# Sequence changes in a minibinder against a Saprospirales OmpA family protein

The starting design is an 82-residue helical minibinder directed at an OmpA family protein from Saprospirales.

Target sequence: MSKPTWPASNSGCPEIKDQDKDGVEDANDPCPTVAGKFNGCPDTDGDGIADNLDKCPNTPGVAANKGCPEIKVEDKKVLDVAMRAVQFETATSTITKASYKNLDAVVSVLNKYPEMMVSIEGNTDNVGEPDRNQKLSERRAKACMDYLISKKIAANRLSSKGNGENNPIGDNKTKEGRQQNRRTEFNPIWR

Starting binder sequence: DREKEIIKIAKKFLKSEEAKKNKDEILENAIKGNYSPEIINGELKKAGLPELKNKEDSDFYFYLIYEALDDDDPLEALLKKQ

In silico complex, binder last:
């Protein structure tokens, strides 16, 4: 971090730099190259939250969600249903035919919230080799991501990772718990 | 390809009397980590099925059998042929 230097010939006053001419000096302006009336920053989507504080500057949102829209309950339910319903051919990363309708519903949610991103996370139960479970979960998450991209979702809105057996939500000692753990999550993320 | 042949063996095993008779024991052993190539090939031999030649094939076969026995939906899809 460099110290400012004061020109001696400026009558003892520092030179005021204001690149975007919005009345806020560059040193105090969080958006020094873009004029705006919210402490030197614009409010592009008009939701009352300046772009520098707005996680979704191009989509009107609420302050409780840092300028991003609240996802409606029915749309959150689509993501939860997909987690429970998206399946793969046994022991593979091939998405079952019956699962495509749930992935298409995820596509619809992504189109409804254009600044929303999704982290696609594969998960297994704890049976078998940990490194194989890790690779299987990675491949399954990637297969879901590739399907969403094939449906014209921009790749930069999506990420995929495998958690292997390391993120249980059910008791691996029971059949029901193992079934809960064998899942693919579609976790919404705002920029 | 090799995965298709292993799936074929797994389907035949799951239909066999050996698998039906010992379903709970096979599943319990899988959960406990008792699934070495020797154990798998012993089960295949009892069912009159070909041995698997290497660890990679045995590991894939293990997951086919385990997931089929622990999750009815994947087994049904596997057995129906698309």
């Amino acid at each position: 971090m460099s110290k400012p230097t004061w020109p001696a010939s400026n009558s003892g006053c520092p030179e005021i730099k204001d690149q975007d001419k919005d009345g806020v000096e560059d040193a105090n302006d969080p958006c020094p190259t873009v004029a705006g009336k919210f402490n030197g920053c614009p409010d592009t989507d008009g939701d009352g939250i300046a772009d520098n504080l707005d996680k979704c500057p191009n989509t009107p949102g609420v302050a409780a969600n840092k300028g991003c829209p609240e996802i409606k309950v029915e749309d959150k339910k689509v993501l939860d249903v997909a987690m429970r319903a998206v399946q793969f051919e046994t022991a593979t990363s091939t998405i079952t035919k019956a699962s495509y309708k749930n992935l298409d519903a995820v596509v619809s949610v992504l189109n409804k919230y254009p600044e929303m991103m999704v982290s696609i996370e594969g998960n297994t139960d704890n049976v078998g080799e940990p490194d194989r479970n890790q690779k299987l979960s990675e491949r399954r998450a990637k297969a879901c991501m590739d399907y969403l991209i094939s449906k014209k979702i921009a790749a930069n809105r999506l990420s995929s990772k495998g958690n292997g057996e390391n993120n249980p939500i059910g008791d691996n000692k029971t059949k029901e718990g193992r079934q809960q753990n064998r899942r693919t999550e579609f976790n919404p993320i705002w920029r | 390809d090799r995965e298709k042949e292993i799936i074929k063996i797994a389907k035949k095993f799951l239909k066999s009397e050996e698998a039906k008779k010992n379903k709970d024991e096979i599943l319990e052993n899988a959960i406990k980590g008792n699934y070495s190539p020797e154990i798998i090939n012993g089960e295949l031999k009892k069912a009159g099925l070909p041995e698997l030649k290497n660890k990679e094939d045995s590991d894939f076969y293990f997951y086919l059998i385990y997931e089929a026995l622990d999750d009815d939906d994947p087994l049904e899809a596997l057995l129906k042929k698309q």

All structures and outcomes are computed predictions, not measurements.

The binder lies across several target loops and neighboring helices, mainly through helix 4. Its F60 and L64 rest against target A91, while F62, Y63 and Y66 cover the loop around V127 and G128. Binder E67 forms a salt bridge with target R140, and D70 pairs with R178 and R182.

## 1. Candidate Y66R

Carrying Y66R, the binder is predicted to bind far worse than the starting design. Y66, in helix 4, hydrogen-bonds to target D125 and R182 and lies against D125 and V127. The variant cannot be placed reliably on the target, so the cause is uncertain, and the change is dropped.

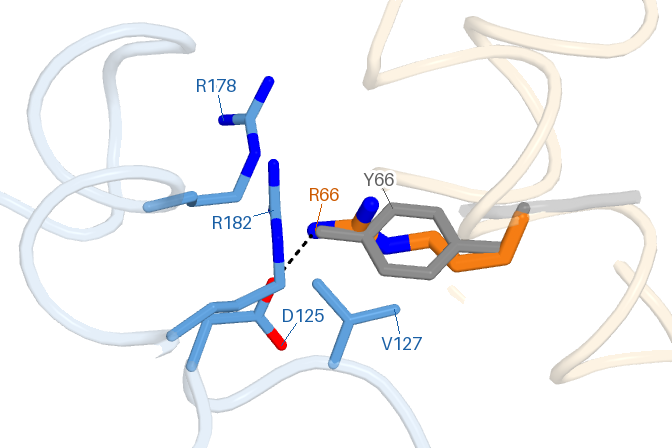
Y66R near target D125, V127, R178 and R182, with the old side chain gray, the new one orange and target residues blue. These views use one predicted model apiece and draw its polar contacts as dashes; the discussion ignores those that don't recur across predictions.

## 2. Candidate S58T

For the S58T variant, predicted affinity improves. Neither serine nor threonine at this helix 4 position touches the target consistently, and binder F62 loses contact with target V127, so the contacts do not explain the gain. S58T is carried forward.

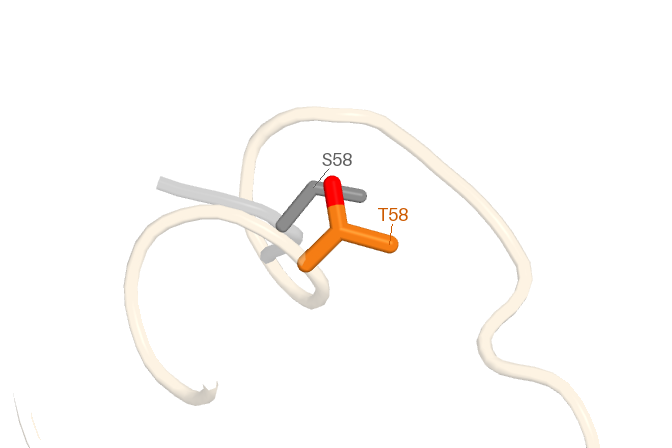
S58T, with no target residue near enough to draw.

## 3. Candidate L27A

Compared with the best design so far, the binder carrying L27A shows a large loss of predicted affinity. Position 27, in helix 2, has no lasting target contact in either form, although binder F62 and E67 gain contacts with target V127 and T90, respectively. Shortening the leucine may weaken the binder's own core, and the leucine is retained.

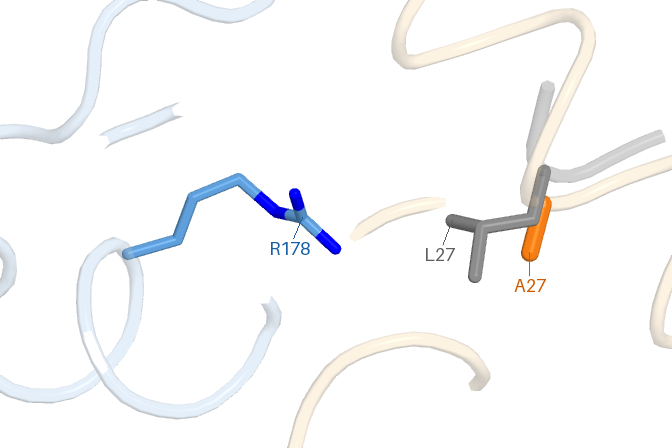
L27A with target R178.

## 4. Candidate D72H

In this model, D72H appears to leave the binder about as good at binding the target. D72, in helix 5, hydrogen-bonds to target Q179, which histidine only grazes. That bond seems to contribute little, and the change is not kept.

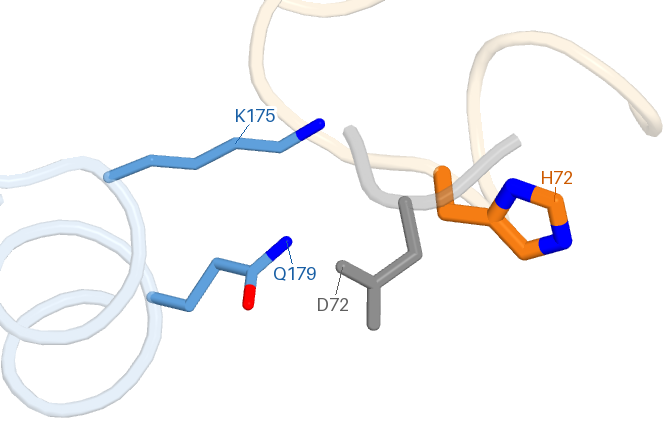
D72H near target K175 and Q179.

## 5. Candidate L64P

Of the best design so far and the L64P variant, the former is the better predicted binder. L64 sits against target T90 and A91, whereas proline hardly reaches them, and binder Y35 loses its hold on target G128 and E129. Proline lacks a backbone amide hydrogen and may distort helix 4 as well as removing nonpolar contact. L64 stays.

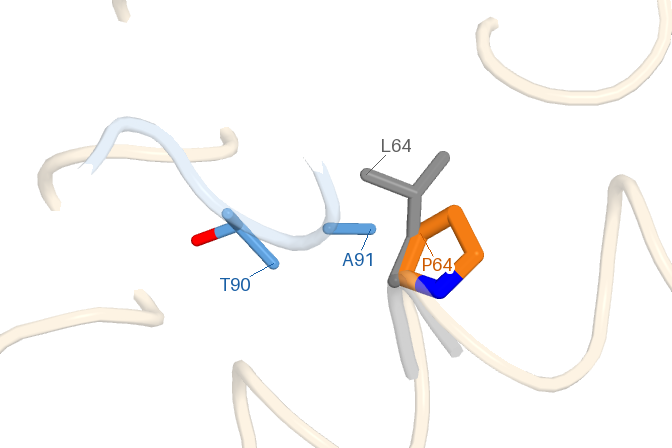
L64P beside target T90 and A91.

## 6. Candidate P74S

The P74S variant is predicted to bind more tightly than the best design so far. P74, in helix 5, touches target T90 in the starting design but no longer does so consistently in the S58T background. Serine makes a backbone hydrogen bond to T90, and binder L78 also settles against it, while Y35 loses some contact with target E129. A less constrained backbone may fit this loop better. P74S joins S58T.

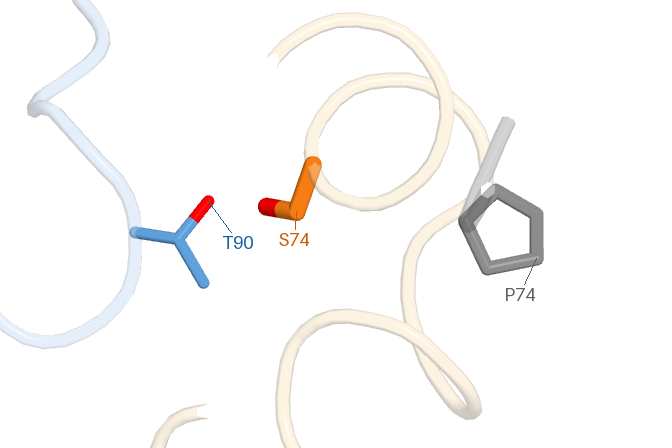
P74S beside target T90, with the old binder overlaid on the new pose.

## 7. Candidate Y66V

Carrying Y66V, the binder is expected to bind worse than the best design so far. Valine keeps the contact with target V127 but cannot make tyrosine's hydrogen bonds to D125 and R182. New contacts from binder F62 to V127 and D70 to R178 evidently do not compensate. The site appears to need a longer side chain with a polar tip, and Y66 stays.

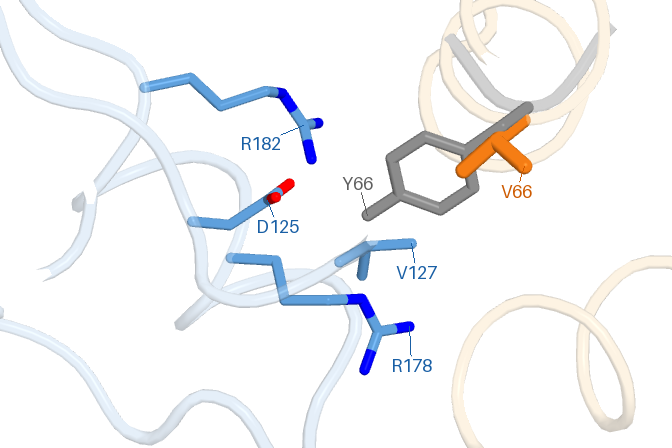
Y66V near target D125, V127, R178 and R182.

## 8. Candidate Y66R

For Y66R, now in the S58T/P74S background, predicted affinity holds roughly steady. Arginine replaces tyrosine's hydrogen bonds with a salt bridge to target D125 and still touches V127, but brings positive charge close to R178 and R182. Binder D59 and Y63 also gain contacts with target R132 and L136, respectively. Attraction and repulsion may balance here, although the large predicted loss in candidate 1 suggests that tolerance of arginine depends on the background. The change is not kept.

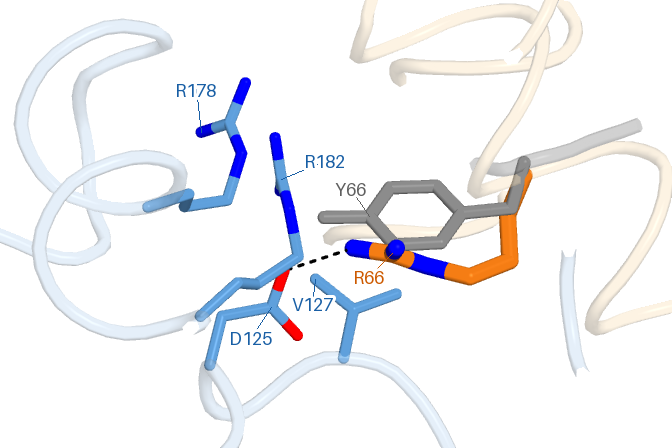
Y66R near target D125, V127, R178 and R182.

## 9. Candidate Y63E/K81R

Compared with the best design so far, the binder carrying Y63E/K81R shows essentially unchanged predicted affinity. Y63 lies against target G128 and R132 and hydrogen-bonds to the E129 backbone; glutamate exchanges these for a salt bridge with R132. In the binder's tail, K81 pairs with target E89, whereas arginine only brushes E89, T90 and T92. Binder K55 gains a salt bridge with E129. Gains and losses may cancel, but the two changes cannot be separated, and neither is kept.

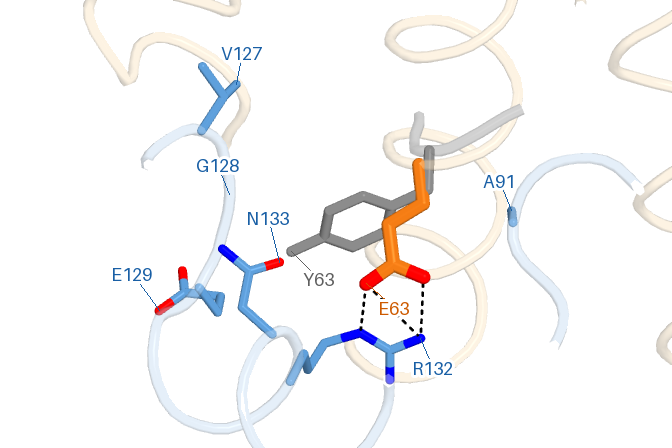
Y63E among target A91, V127, G128, E129, R132 and N133.

## 10. Candidate D70Y

In this model, D70Y appears to leave the binder far worse at binding the target. D70, in helix 4, forms salt bridges with target R178 and R182, despite sitting near the acidic D125. Tyrosine leans on R182 and makes a backbone hydrogen bond to K175, but offers no negative charge. The binder's Y66 bond to R182 and D72 salt bridge with K175 also disappear. Lost charge pairing is the likely cause, and D70 stays.

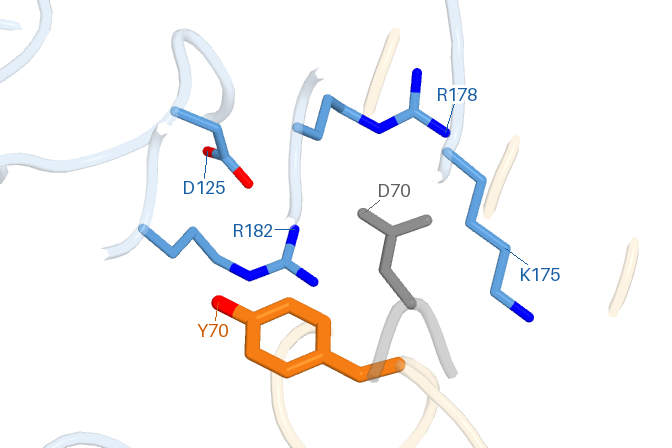
D70Y near target D125, K175, R178 and R182.

## 11. Candidate A19G/E67Y

Of the best design so far and the A19G/E67Y variant, the variant is the better predicted binder. Position 19, in helix 2, makes no regular target contact before or after. At position 67, tyrosine gives up glutamate's salt bridge with target R140 and hydrogen bond to the A91 backbone, and instead nestles against A91, L136 and R182. Nearby, binder D59, F62 and Y63 gain contacts with target R132, V127 and N133, respectively. An aromatic ring may suit this partly nonpolar patch, but neither change is tested alone. Both are carried forward.

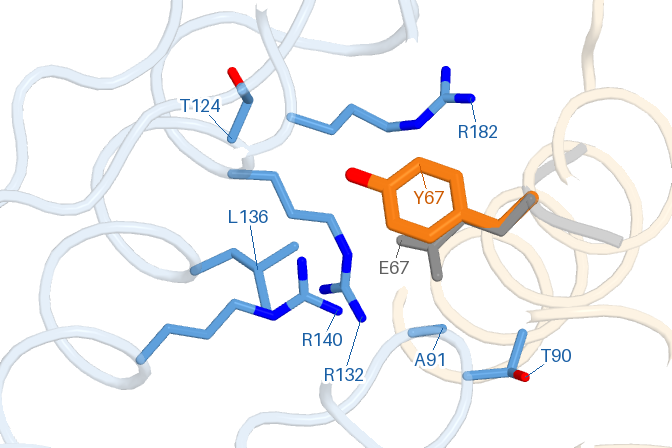
E67Y among target T90, A91, T124, R132, L136, R140 and R182.

## 12. Candidate E25K

The E25K variant is predicted to bind about as tightly as the best design so far. Neither residue at this helix 2 position engages the target, which probably explains why reversing the charge matters little. The change is not kept.

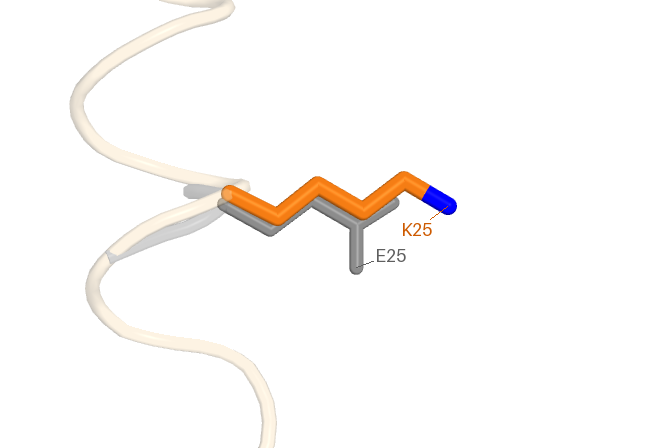
E25K, with no target residue near enough to draw.

## 13. Candidate D70Y

Carrying D70Y, now alongside A19G/E67Y, the binder is again predicted to bind far worse than the best design so far. The aspartate that pairs with target R178 and R182 is gone, and the variant has no dependable bound position. This second result supports a need for negative charge here, though tyrosine's bulk may also contribute. D70 stays.

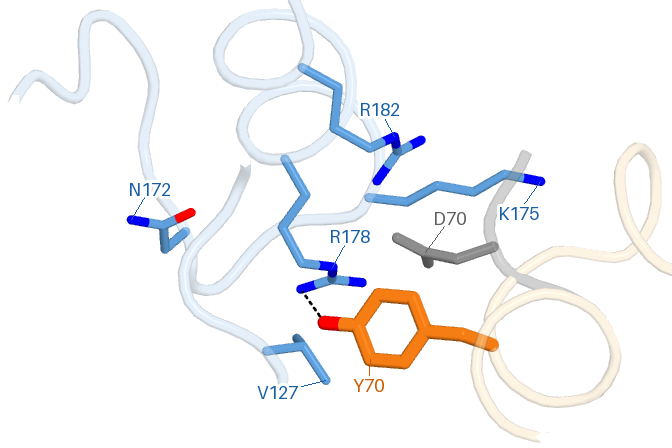
D70Y near target V127, N172, K175, R178 and R182.

## 14. Candidate E51P

For the E51P variant, predicted affinity is about the same. Position 51 lies in a binder loop without persistent target contact, where proline is plausibly easier to accommodate than within a helix. Binder Y35 gains contacts with target G128 and E129, and Y66 a hydrogen bond to R178, with no evident benefit. The change is not kept.

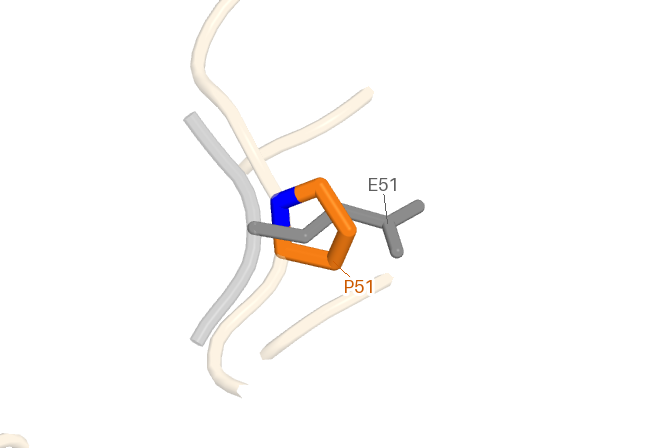
E51P, with no target residue near enough to draw.

## 15. Candidate K15E

Compared with the best design so far, the binder carrying K15E shows little difference in predicted affinity. Neither lysine nor glutamate at this helix 1 position maintains contact with the target, so its charge seems unimportant. The change is not kept.

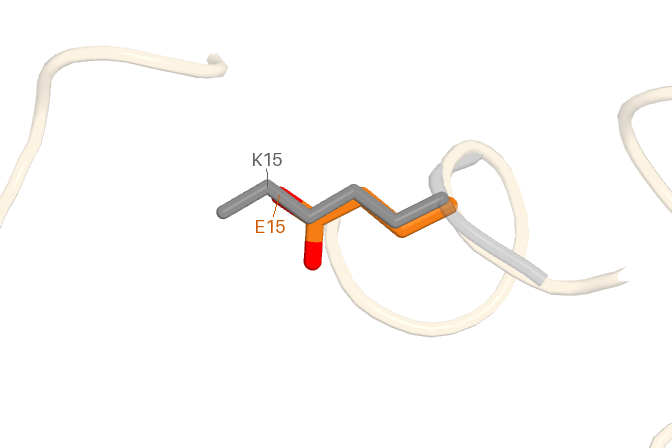
K15E, with no target residue near enough to draw.

## The final design and what the target favors

The best design overall carries A19G/S58T/E67Y/P74S. It is predicted to bind far better than the starting design, and its interface is modelled with confidence.

Final binder sequence: DREKEIIKIAKKFLKSEEGKKNKDEILENAIKGNYSPEIINGELKKAGLPELKNKEDTDFYFYLIYYALDDDDSLEALLKKQ

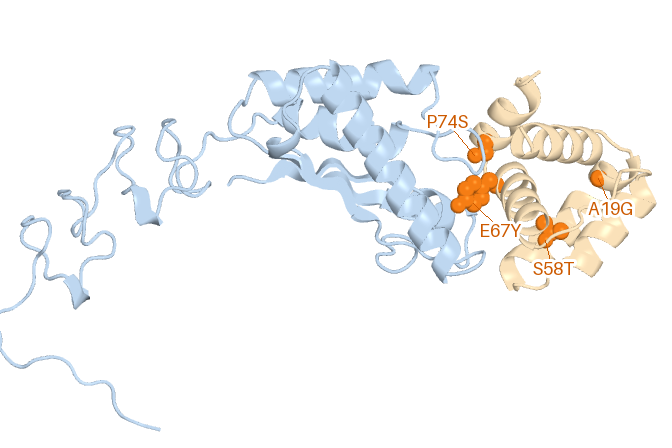
The final complex, with the target pale blue, the binder pale orange and side chains that differ from the start shown as orange spheres.

The predictions favor an interface carried by binder helix 4, with a small acidic residue at position 70 facing target R178 and R182. Position 66 needs reach and a polar tip for target D125; tyrosine serves, while arginine is tolerated in only one background. Leucine at 64 and serine at 74 suit the target's T90–A91 loop. Tyrosine at 67, against target A91, L136 and R182, is favored in combination with A19G, and threonine at 58 is favored for reasons the contacts leave open. Binder F60, F62 and Y63 complete the aromatic face, although the first two are never varied and Y63 can give way to glutamate alongside K81R.

The changes to avoid, by these predictions, are a bulky neutral residue at 70, a short nonpolar one at 66, proline at 64 and truncation of L27, which seems to matter without touching the target.